# Mutational analysis of a minibinder for restriction endonuclease subunit S

The target is restriction endonuclease subunit S from Bacillota, possibly a single domain of it: MSEVTTCFDNLRVPVTASDRVPGKIPYYGANGIQDYVSGYTHSGEFVLIAEDGANDLNDYPIQYVNGAIWVNNHAHVIAGYKEKLENKFLSYSLKTVKMSTFIVGSGRSKLNLKALLEIPISMPNHDEQCCIGKFIETIDKTITLHQ

The starting design is a helical minibinder of 73 residues: SEEAFNALYRRVMRMVDGFVEKLKGRGVDDPDIKFPVYSHAQKKLRKLRRRLFGDDGEDEEEAEERLRRELRQ

Predicted complex (target, then binder):
Amino acid sequence: MSEVTTCFDNLRVPVTASDRVPGKIPYYGANGIQDYVSGYTHSGEFVLIAEDGANDLNDYPIQYVNGAIWVNNHAHVIAGYKEKLENKFLSYSLKTVKMSTFIVGSGRSKLNLKALLEIPISMPNHDEQCCIGKFIETIDKTITLHQ
Amino acid sequence: SEEAFNALYRRVMRMVDGFVEKLKGRGVDDPDIKFPVYSHAQKKLRKLRRRLFGDDGEDEEEAEERLRRELRQ
């Protein structure tokens, strides 16, 4: 994974709830959106994956995002290299990984950056990655519409 | 109703089978590439089943391992 991804963890900024300025930008923690704030730490297409504090290791917190977001220090922020690793495909591939294999620590589970970058990902060519990503979105919409 | 869920399950799995056949026609028949597609659909459907009918105690790891074995054959 490390040869096809860029890490943007250095831009993360934690803000306590009382210090947050309300707005429309999603504020992300380990398990997804915690709040909506004014301003952003990252803008673009990213995959967020819990570093620590994941609620469920069998439904590991991974989000695809595209836009302006604020990310605290409890989720990793990564993106695939353009035309090498498509980000929707990356998010779905990571969701199939048994994260307990890569998590270290006692008491509170932590997926550190080194372990994240060592996760093996099987990669068809970029066009097939895009097709797979679009198909998986279609599956999600189909299932949601029957709710 | 359980009947509606089973109909949805079959519909989704037919869509996945059809898509995987398209990948095969393009030369993509690697189990490690097919697994994420099947796994995503099955996980979503199992999650929906639990929400609709309650936790049945099914082990996600066993289901995923069974899927991996089927795709590697």

The site on the target is largely helical. One helix presents a nonpolar strip, Cys131, Ile132, Phe135, Ile136, Ile139 and Ile143, bordered by Glu128, Asp140, Thr142 and His146. Beside it lie a helical stretch from Phe89 to Thr96 and loops bearing Asn58, Asp59, Lys98, Ser122 and Pro124. The binder's first helix runs along the strip, its second spans the strip and the neighbouring stretch, and its third reaches the area of Thr96 and Lys98.

All structures and binding outcomes described here are computed predictions, not measurements. Each mutant is built on the best design so far, the incumbent, and compared with it. Mutations always refer to the binder.

1. V16I/R26H is predicted to bind more weakly. In the starting design, Val16 rests against the target's Phe135 and Ile139, and Arg26 forms a salt bridge with the target's Glu128. Isoleucine may crowd the first position, while histidine, shorter than arginine and mostly uncharged, is a poor partner for a carboxylate. The mutant cannot be placed reliably on the target, so both explanations are inferences. The starting design remains the incumbent.

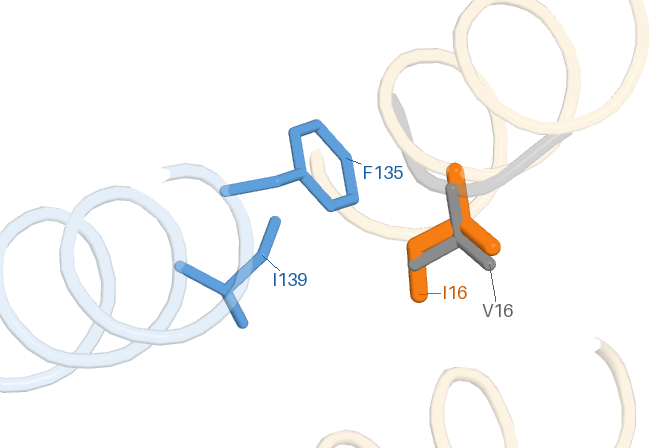
V16I beside Phe135 and Ile139, with the old side chain in gray, the new one in orange and target residues in blue. Here and below, any dashes link polar atoms that lie close in one sampled model; a bond that most other predictions lack is treated as absent in the text.

2. With D32A/I33M, predicted affinity decreases sharply. Both positions lie early in helix 2, where Asp32 grazes the target's Ser122 and Ile33 lies against Ser122 and Pro124. Methionine exchanges a compact, branched side chain for a flexible one, and alanine removes a polar group. Either could loosen this end of the interface, but no dependable model of the complex emerges to distinguish them. Neither is kept.

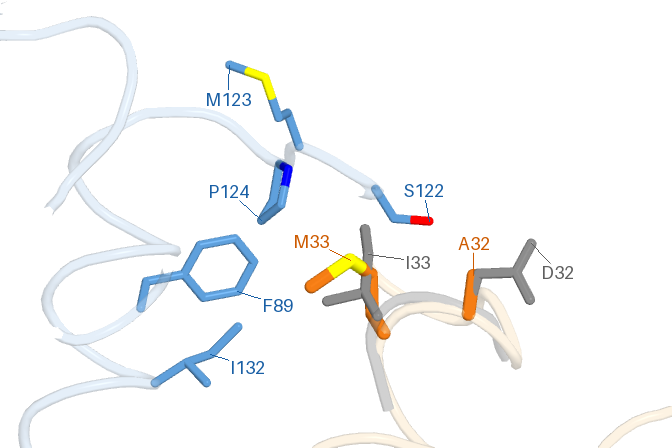
I33M and D32A near the target's Phe89, Ser122, Met123, Pro124 and Ile132.

3. V12A/E64N is predicted to be tolerated. Val12 in helix 1 sits on the target's Ile139, which the smaller alanine hardly reaches. Glu64 in helix 3 only brushes the target's Thr96, and asparagine makes no lasting contact. Meanwhile the binder's Lys43 trades a hydrogen bond to the backbone of Lys95 for a salt bridge with Asp59. Full packing at position 12 appears dispensable here, but without a gain the incumbent stands.

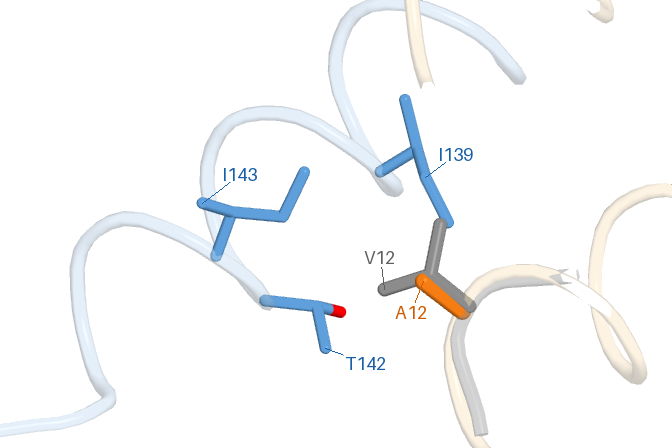
V12A facing the target's Ile139, Thr142 and Ile143.

4. R26K/H40F is expected to reduce affinity. His40 in helix 2 lies against the target's Tyr92, Ile136 and Asp140 and hydrogen-bonds to the last of these. Phenylalanine keeps a ring but offers no polar atoms to this mixed environment. Lysine at 26 retains the charge opposite the target's Glu128, though with less reach than arginine. The mutant's binding mode is uncertain, leaving either change as a possible cause, and it is set aside.

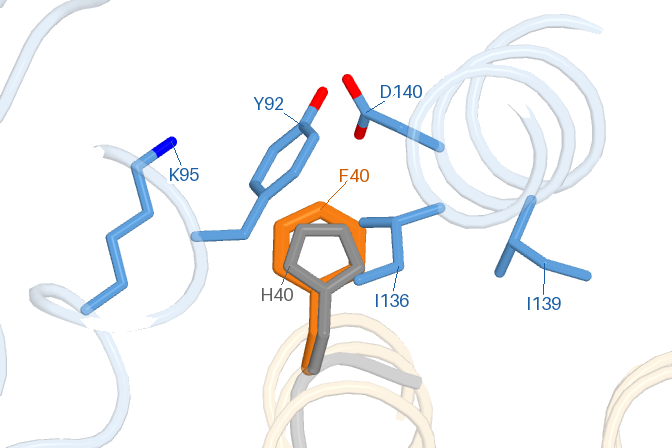
H40F among the target's Tyr92, Lys95, Ile136, Ile139 and Asp140.

5. F35L/L45Q is predicted to bind much more weakly. In helix 2 of the incumbent, Phe35 covers the target's Thr96 and Leu45 meets its Ile143. The mutations shrink one nonpolar surface and make the other polar. An amide is plausibly a poor neighbour for isoleucine, although no reliable complex is obtained to support that reading. The incumbent is unchanged.

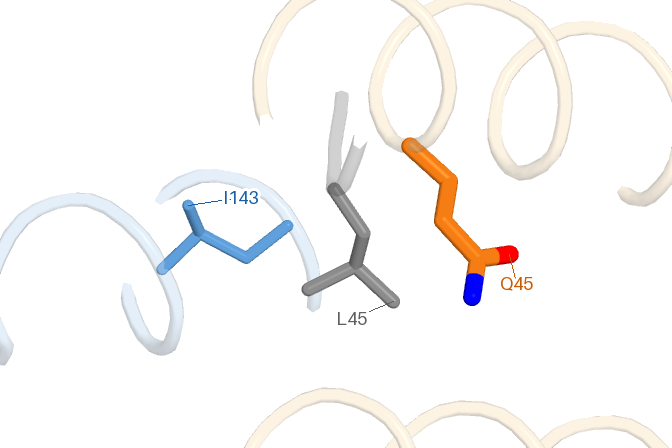
L45Q beside the target's Ile143, with the mutant superimposed on the incumbent's pose.

6. The pair L8Y/F19L is predicted to be severely damaging. Leu8 touches the target's His146 at one end of the strip, while Phe19, further along helix 1, lies across Cys131, Ile132 and Phe135. Leucine may cover that broad patch less completely, and tyrosine brings both a ring and a hydroxyl to position 8. With no trustworthy arrangement for the mutant, the loss cannot be apportioned. Both mutations are discarded.

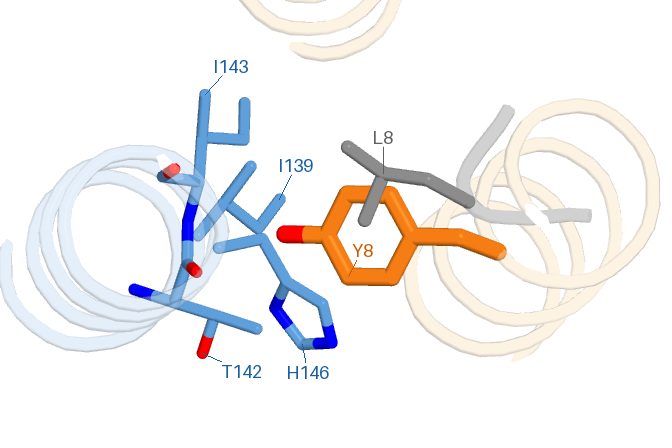
L8Y near the target's Ile139, Thr142, Ile143 and His146.

7. For L52Q/F53L, predicted affinity increases. Neither Leu52 nor Phe53, late in helix 2, has a persistent contact with the target. Afterwards Gln52 just reaches the target's His146, and Leu53 still makes none. The contacts do not explain the gain; an effect on the binder's own fold or exposed nonpolar surface is one possibility. This mutant becomes the incumbent, and both mutations are carried forward.

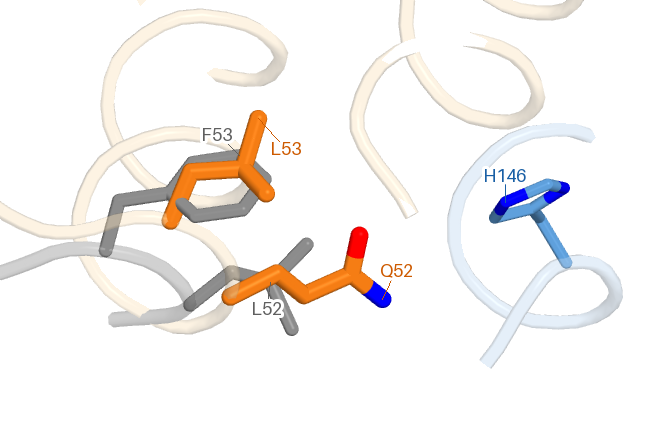
L52Q and F53L with the target's His146.

8. L8N/K43Q is expected to reduce affinity greatly. Asparagine replaces the leucine that lies against the target's His146 with a small polar group, one that also favors helices less. Glutamine removes the charge of Lys43, which hydrogen-bonds to the backbone of the target's Lys95. The mutant finds no well-defined position on the target, so the contribution of each change is unknown. The incumbent is retained.

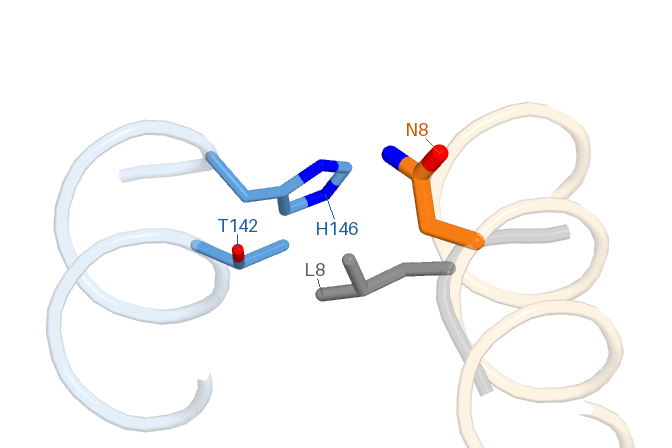
L8N near the target's Thr142 and His146, with the mutant superimposed on the incumbent's pose.

9. V28A/F35Y is predicted to bind more weakly. Val28, in the loop after helix 1, packs against the target's Glu128, whereas alanine scarcely meets it. Tyr35 covers the target's Thr96 as phenylalanine did. The binder's Arg68 gains a hydrogen bond to the Thr96 backbone, but Arg26 loses its salt bridge to Glu128, and Ile33 leaves Ser122 and Met123. These losses cluster around the binder's loop, suggesting that valine helps seat it, though the tyrosine cannot be excluded. The mutant is dropped.

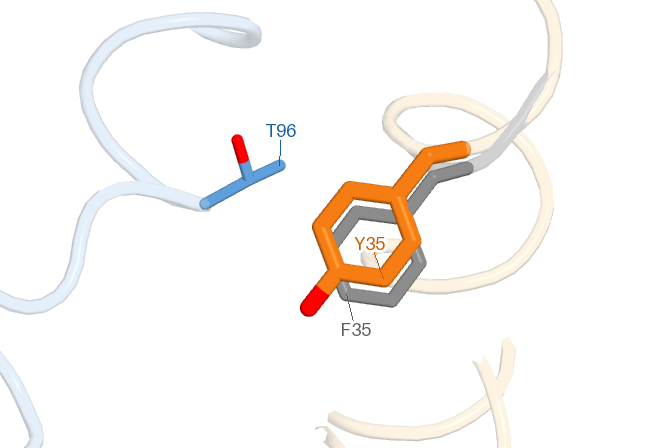
F35Y against the target's Thr96.

10. Predicted affinity decreases steeply with L23H/I33K. Leu23 in helix 1 contacts the target's Ile132, and Ile33 now lies along Ser122, Met123 and Pro124. Both mutations put polar groups where aliphatic side chains meet the target. Such groups are costly to remove from water unless they find partners, which may account for the result, although the mutant's orientation is unresolved. Neither change is adopted.

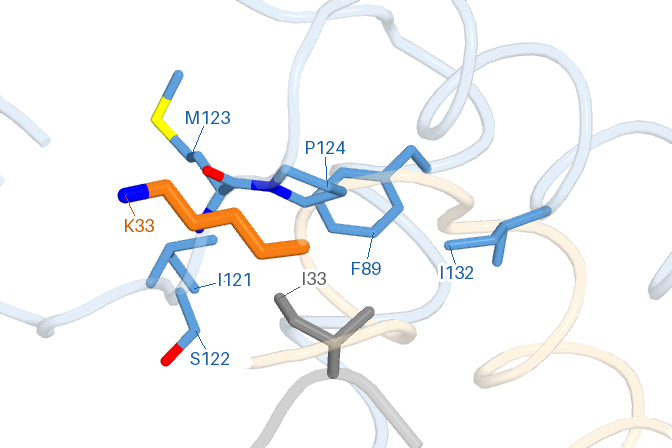
I33K near the target's Phe89, Ile121 to Pro124 and Ile132, with the mutant superimposed on the incumbent's pose.

11. R26K/I33V is predicted to bind far more weakly. Both substitutions are conservative: lysine preserves the positive charge facing the target's Glu128, and valine is only a methylene short of the isoleucine on the Ser122 to Pro124 loop. Nevertheless, no convincing complex results. Side-chain length and shape may matter at this end of the site, although each of these positions has only been changed alongside another. The incumbent stays.

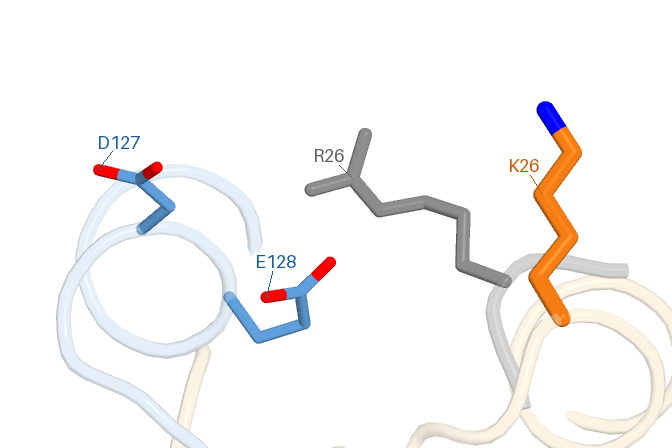
R26K near the target's Asp127 and Glu128, with the mutant superimposed on the incumbent's pose.

12. F19H/R26E is predicted to be highly damaging. His19 still meets the target's Phe135 but gives up the contacts that phenylalanine made with Cys131 and Ile132. Glu26 puts a negative charge beside the target's Glu128, turning an attraction into a likely repulsion. The binder's Lys44 also comes away from Asp140, while Arg68 gains a hydrogen bond to the Thr96 backbone. Poorer packing and clashing charges are both credible causes, and the mutant is rejected.

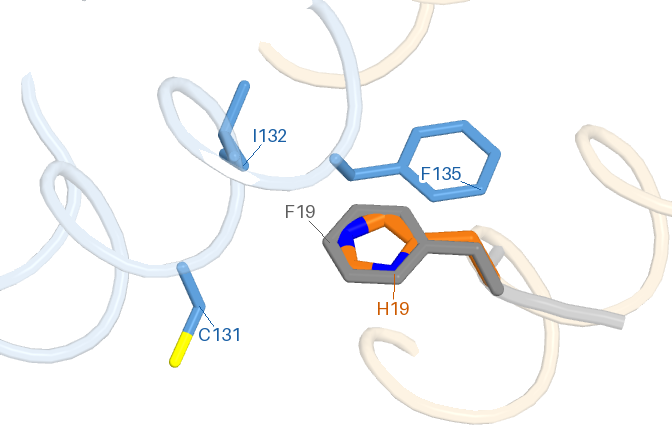
F19H facing the target's Cys131, Ile132 and Phe135.

13. P36S/S39L leaves predicted affinity essentially unchanged. In helix 2, Ser36 contacts the target's Thr96 as proline did, and Leu39 packs against it where serine barely reached. Elsewhere the binder adds packing at Glu128, Pro124 and Ile143, but Ile33 loses Met123, Phe35 loses Thr96, and His40 no longer packs on Asp140. Gains and losses seem to balance, and proline is evidently replaceable. The incumbent is kept.

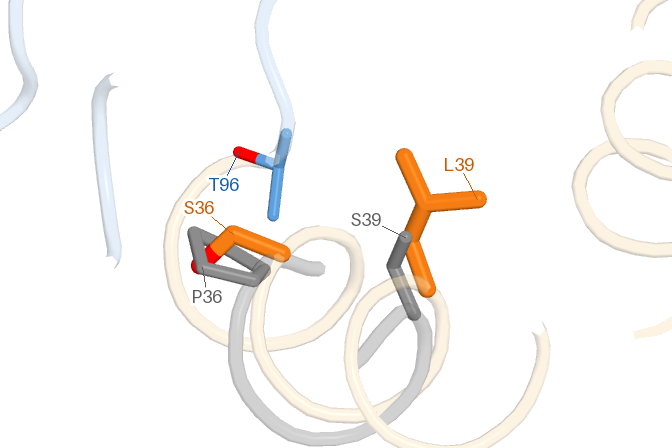
P36S and S39L around the target's Thr96.

14. L8N/L23Y is expected to reduce affinity markedly. Asparagine again displaces the leucine next to the target's His146, while tyrosine introduces a bulky ring where Leu23 meets the target's Ile132. No reliable bound structure is found. The result echoes mutant 8 and suggests that position 8 needs a nonpolar side chain, but crowding at 23 could also be responsible. The mutant goes no further.

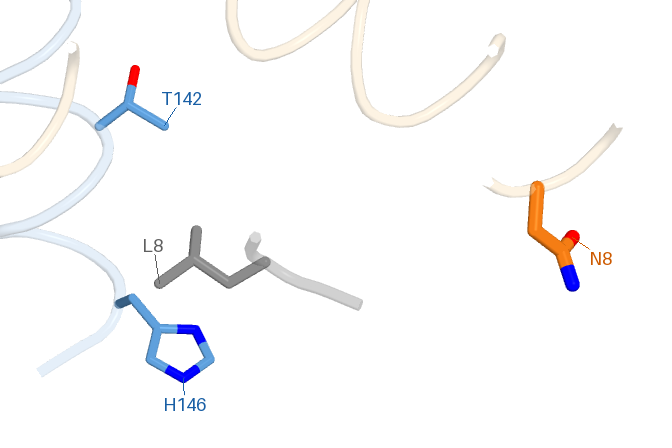
L8N beside the target's Thr142 and His146, shown with the mutant laid over the incumbent's pose.

15. L8F/M15R is predicted to bind more tightly. Phe8 extends leucine's contact with the target's His146 to Thr142 and Ile143. Arg15 gives up methionine's packing on Phe135, stays against Ile139 and hydrogen-bonds to Thr142. Its long aliphatic stem and polar tip suit the border of a nonpolar strip. The binder's Val12 and Leu48 also reach Ile143, and Lys43 bonds to the Asn58 backbone, whereas Ile33 loses Met123 and His40 loses Asp140 altogether. Fuller coverage around Thr142 and Ile143 probably outweighs these losses. Both mutations enter the new incumbent.

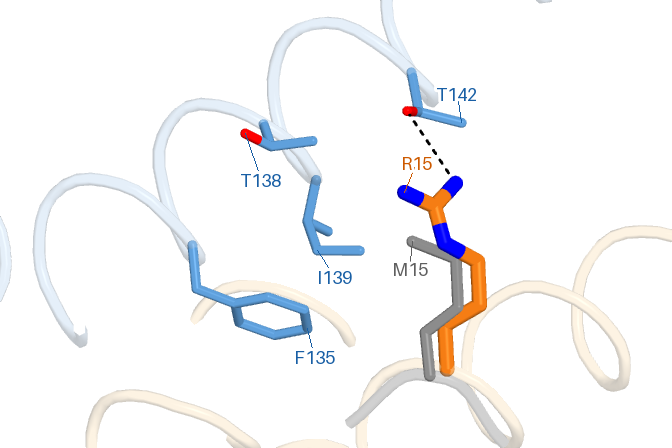
M15R near the target's Phe135, Thr138, Ile139 and Thr142.

16. With D32V/E61L, predicted affinity decreases greatly. Val32 packs against the target's Ser122, which aspartate only skimmed. Glu61 in helix 3 lies marginally against the target's Asn58 and Lys98, and leucine has no steady contact. The binder's Val37 gains Ile136 while Val12 loses Ile143. These modest shifts do not account for so large a loss, though removing two acidic groups may disturb electrostatics or the binder's fold. The incumbent holds.

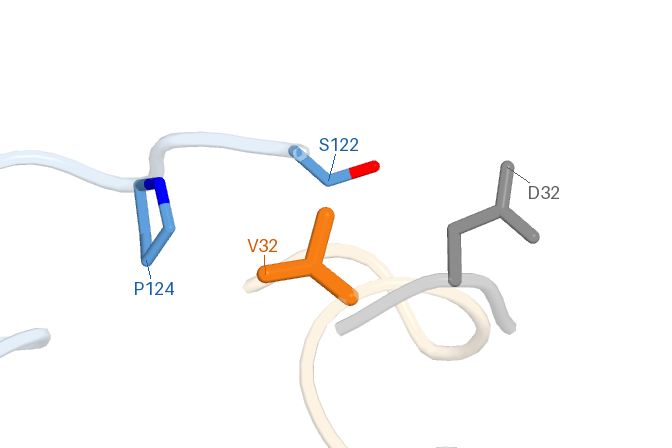
D32V beside the target's Ser122 and Pro124.

17. P36I/S39R is expected to enhance affinity greatly. Where Pro36 met only the target's Thr96, isoleucine nestles against Phe89, Tyr92, Ser93 and Thr96. Where Ser39 hardly touched the target, arginine lies along Thr96 and hydrogen-bonds to the Lys95 backbone. The binder's Asp32 also gains a hydrogen bond to Ser122 and Ile33 reaches Phe89, although Leu48 leaves His146. Since serine and leucine at these positions brought no gain in mutant 13, the benefit probably comes from filling the aromatic-lined space, bonding to the backbone, or both. This mutant becomes the incumbent.

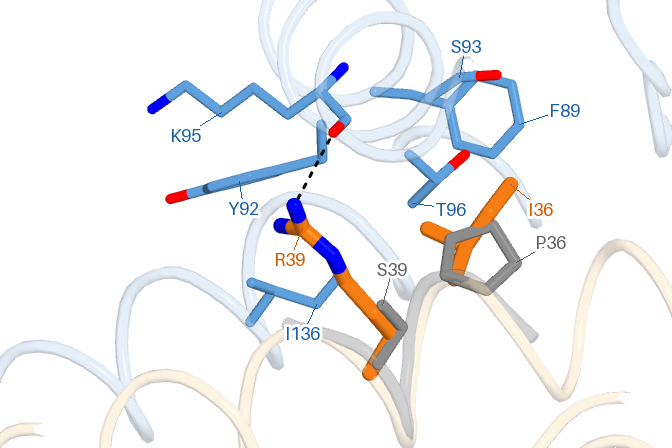
P36I and S39R with the target's Phe89, Tyr92, Ser93, Lys95, Thr96 and Ile136.

18. F8L/R15M, which reverses the mutations of mutant 15, is predicted to be tolerated. Leu8 retains only the contact with the target's His146, and Met15 exchanges the Thr142 hydrogen bond for packing on Phe135 and Ile139. The binder's His40 recovers its packing and hydrogen bond with Asp140, while Leu48 loses Ile143. The earlier advantage thus seems to depend on context, perhaps mattering less once helix 2 is better anchored. The incumbent keeps Phe8 and Arg15.

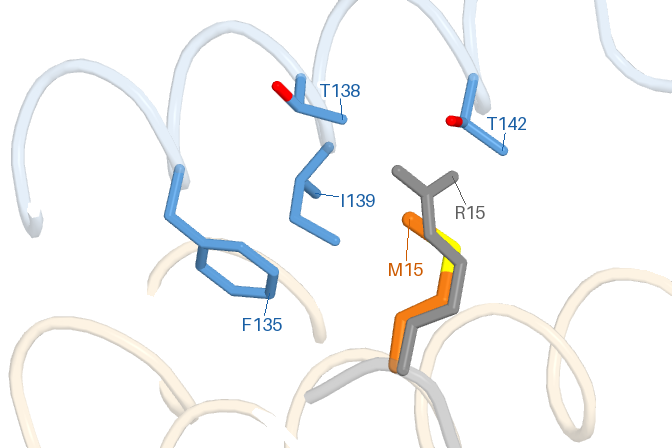
R15M near the target's Phe135, Thr138, Ile139 and Thr142.

The best design overall is mutant 17, which carries L8F/M15R/P36I/S39R/L52Q/F53L. Its interface is modelled with confidence, and it is predicted to bind far more tightly than the starting design.

Its sequence is: SEEAFNAFYRRVMRRVDGFVEKLKGRGVDDPDIKFIVYRHAQKKLRKLRRRQLGDDGEDEEEAEERLRRELRQ

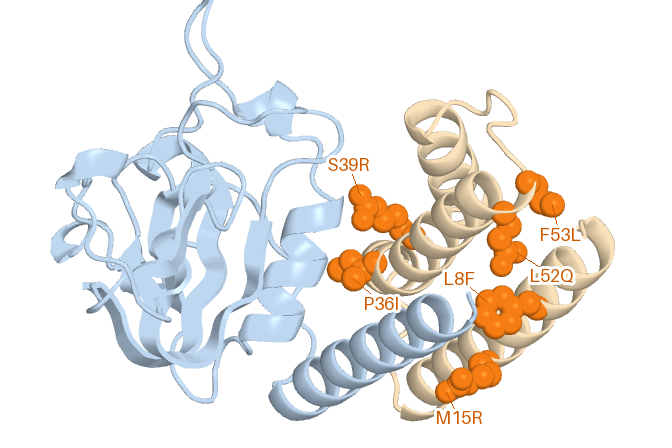
The final complex, with the target in pale blue, the binder in pale orange and side chains that differ from the starting design as orange spheres.

For this target, the predictions favor nonpolar coverage of the strip from Cys131 to Ile143. In the final binder this comes from phenylalanine at 19, valines at 12, 16 and 37, and leucines at 23, 45 and 48. Position 8, by the target's His146, accepts leucine or phenylalanine, and position 15 takes methionine or arginine. The largest predicted gain comes from engaging the target's Phe89 to Thr96 stretch with a branched nonpolar side chain at 36, together with an arginine at 39 that reaches the backbone.

Around this core, the predictions favor keeping the binder's Arg26 and Val28 against the target's Glu128, Asp32 by Ser122, Ile33 against Phe89 and Pro124, and His40 beside Tyr92. In the final model, the binder's Lys43 and Glu61 add complementary charges opposite Asp59 and Lys98. Changes to avoid are polar residues at 8, 19, 23, 33 or 45, a negative charge facing Glu128, nonpolar replacements for the acids at 32 and 61, and even conservative swaps at 26 and 33. Because every mutant changes two residues, these preferences are better supported in combination than at any single position.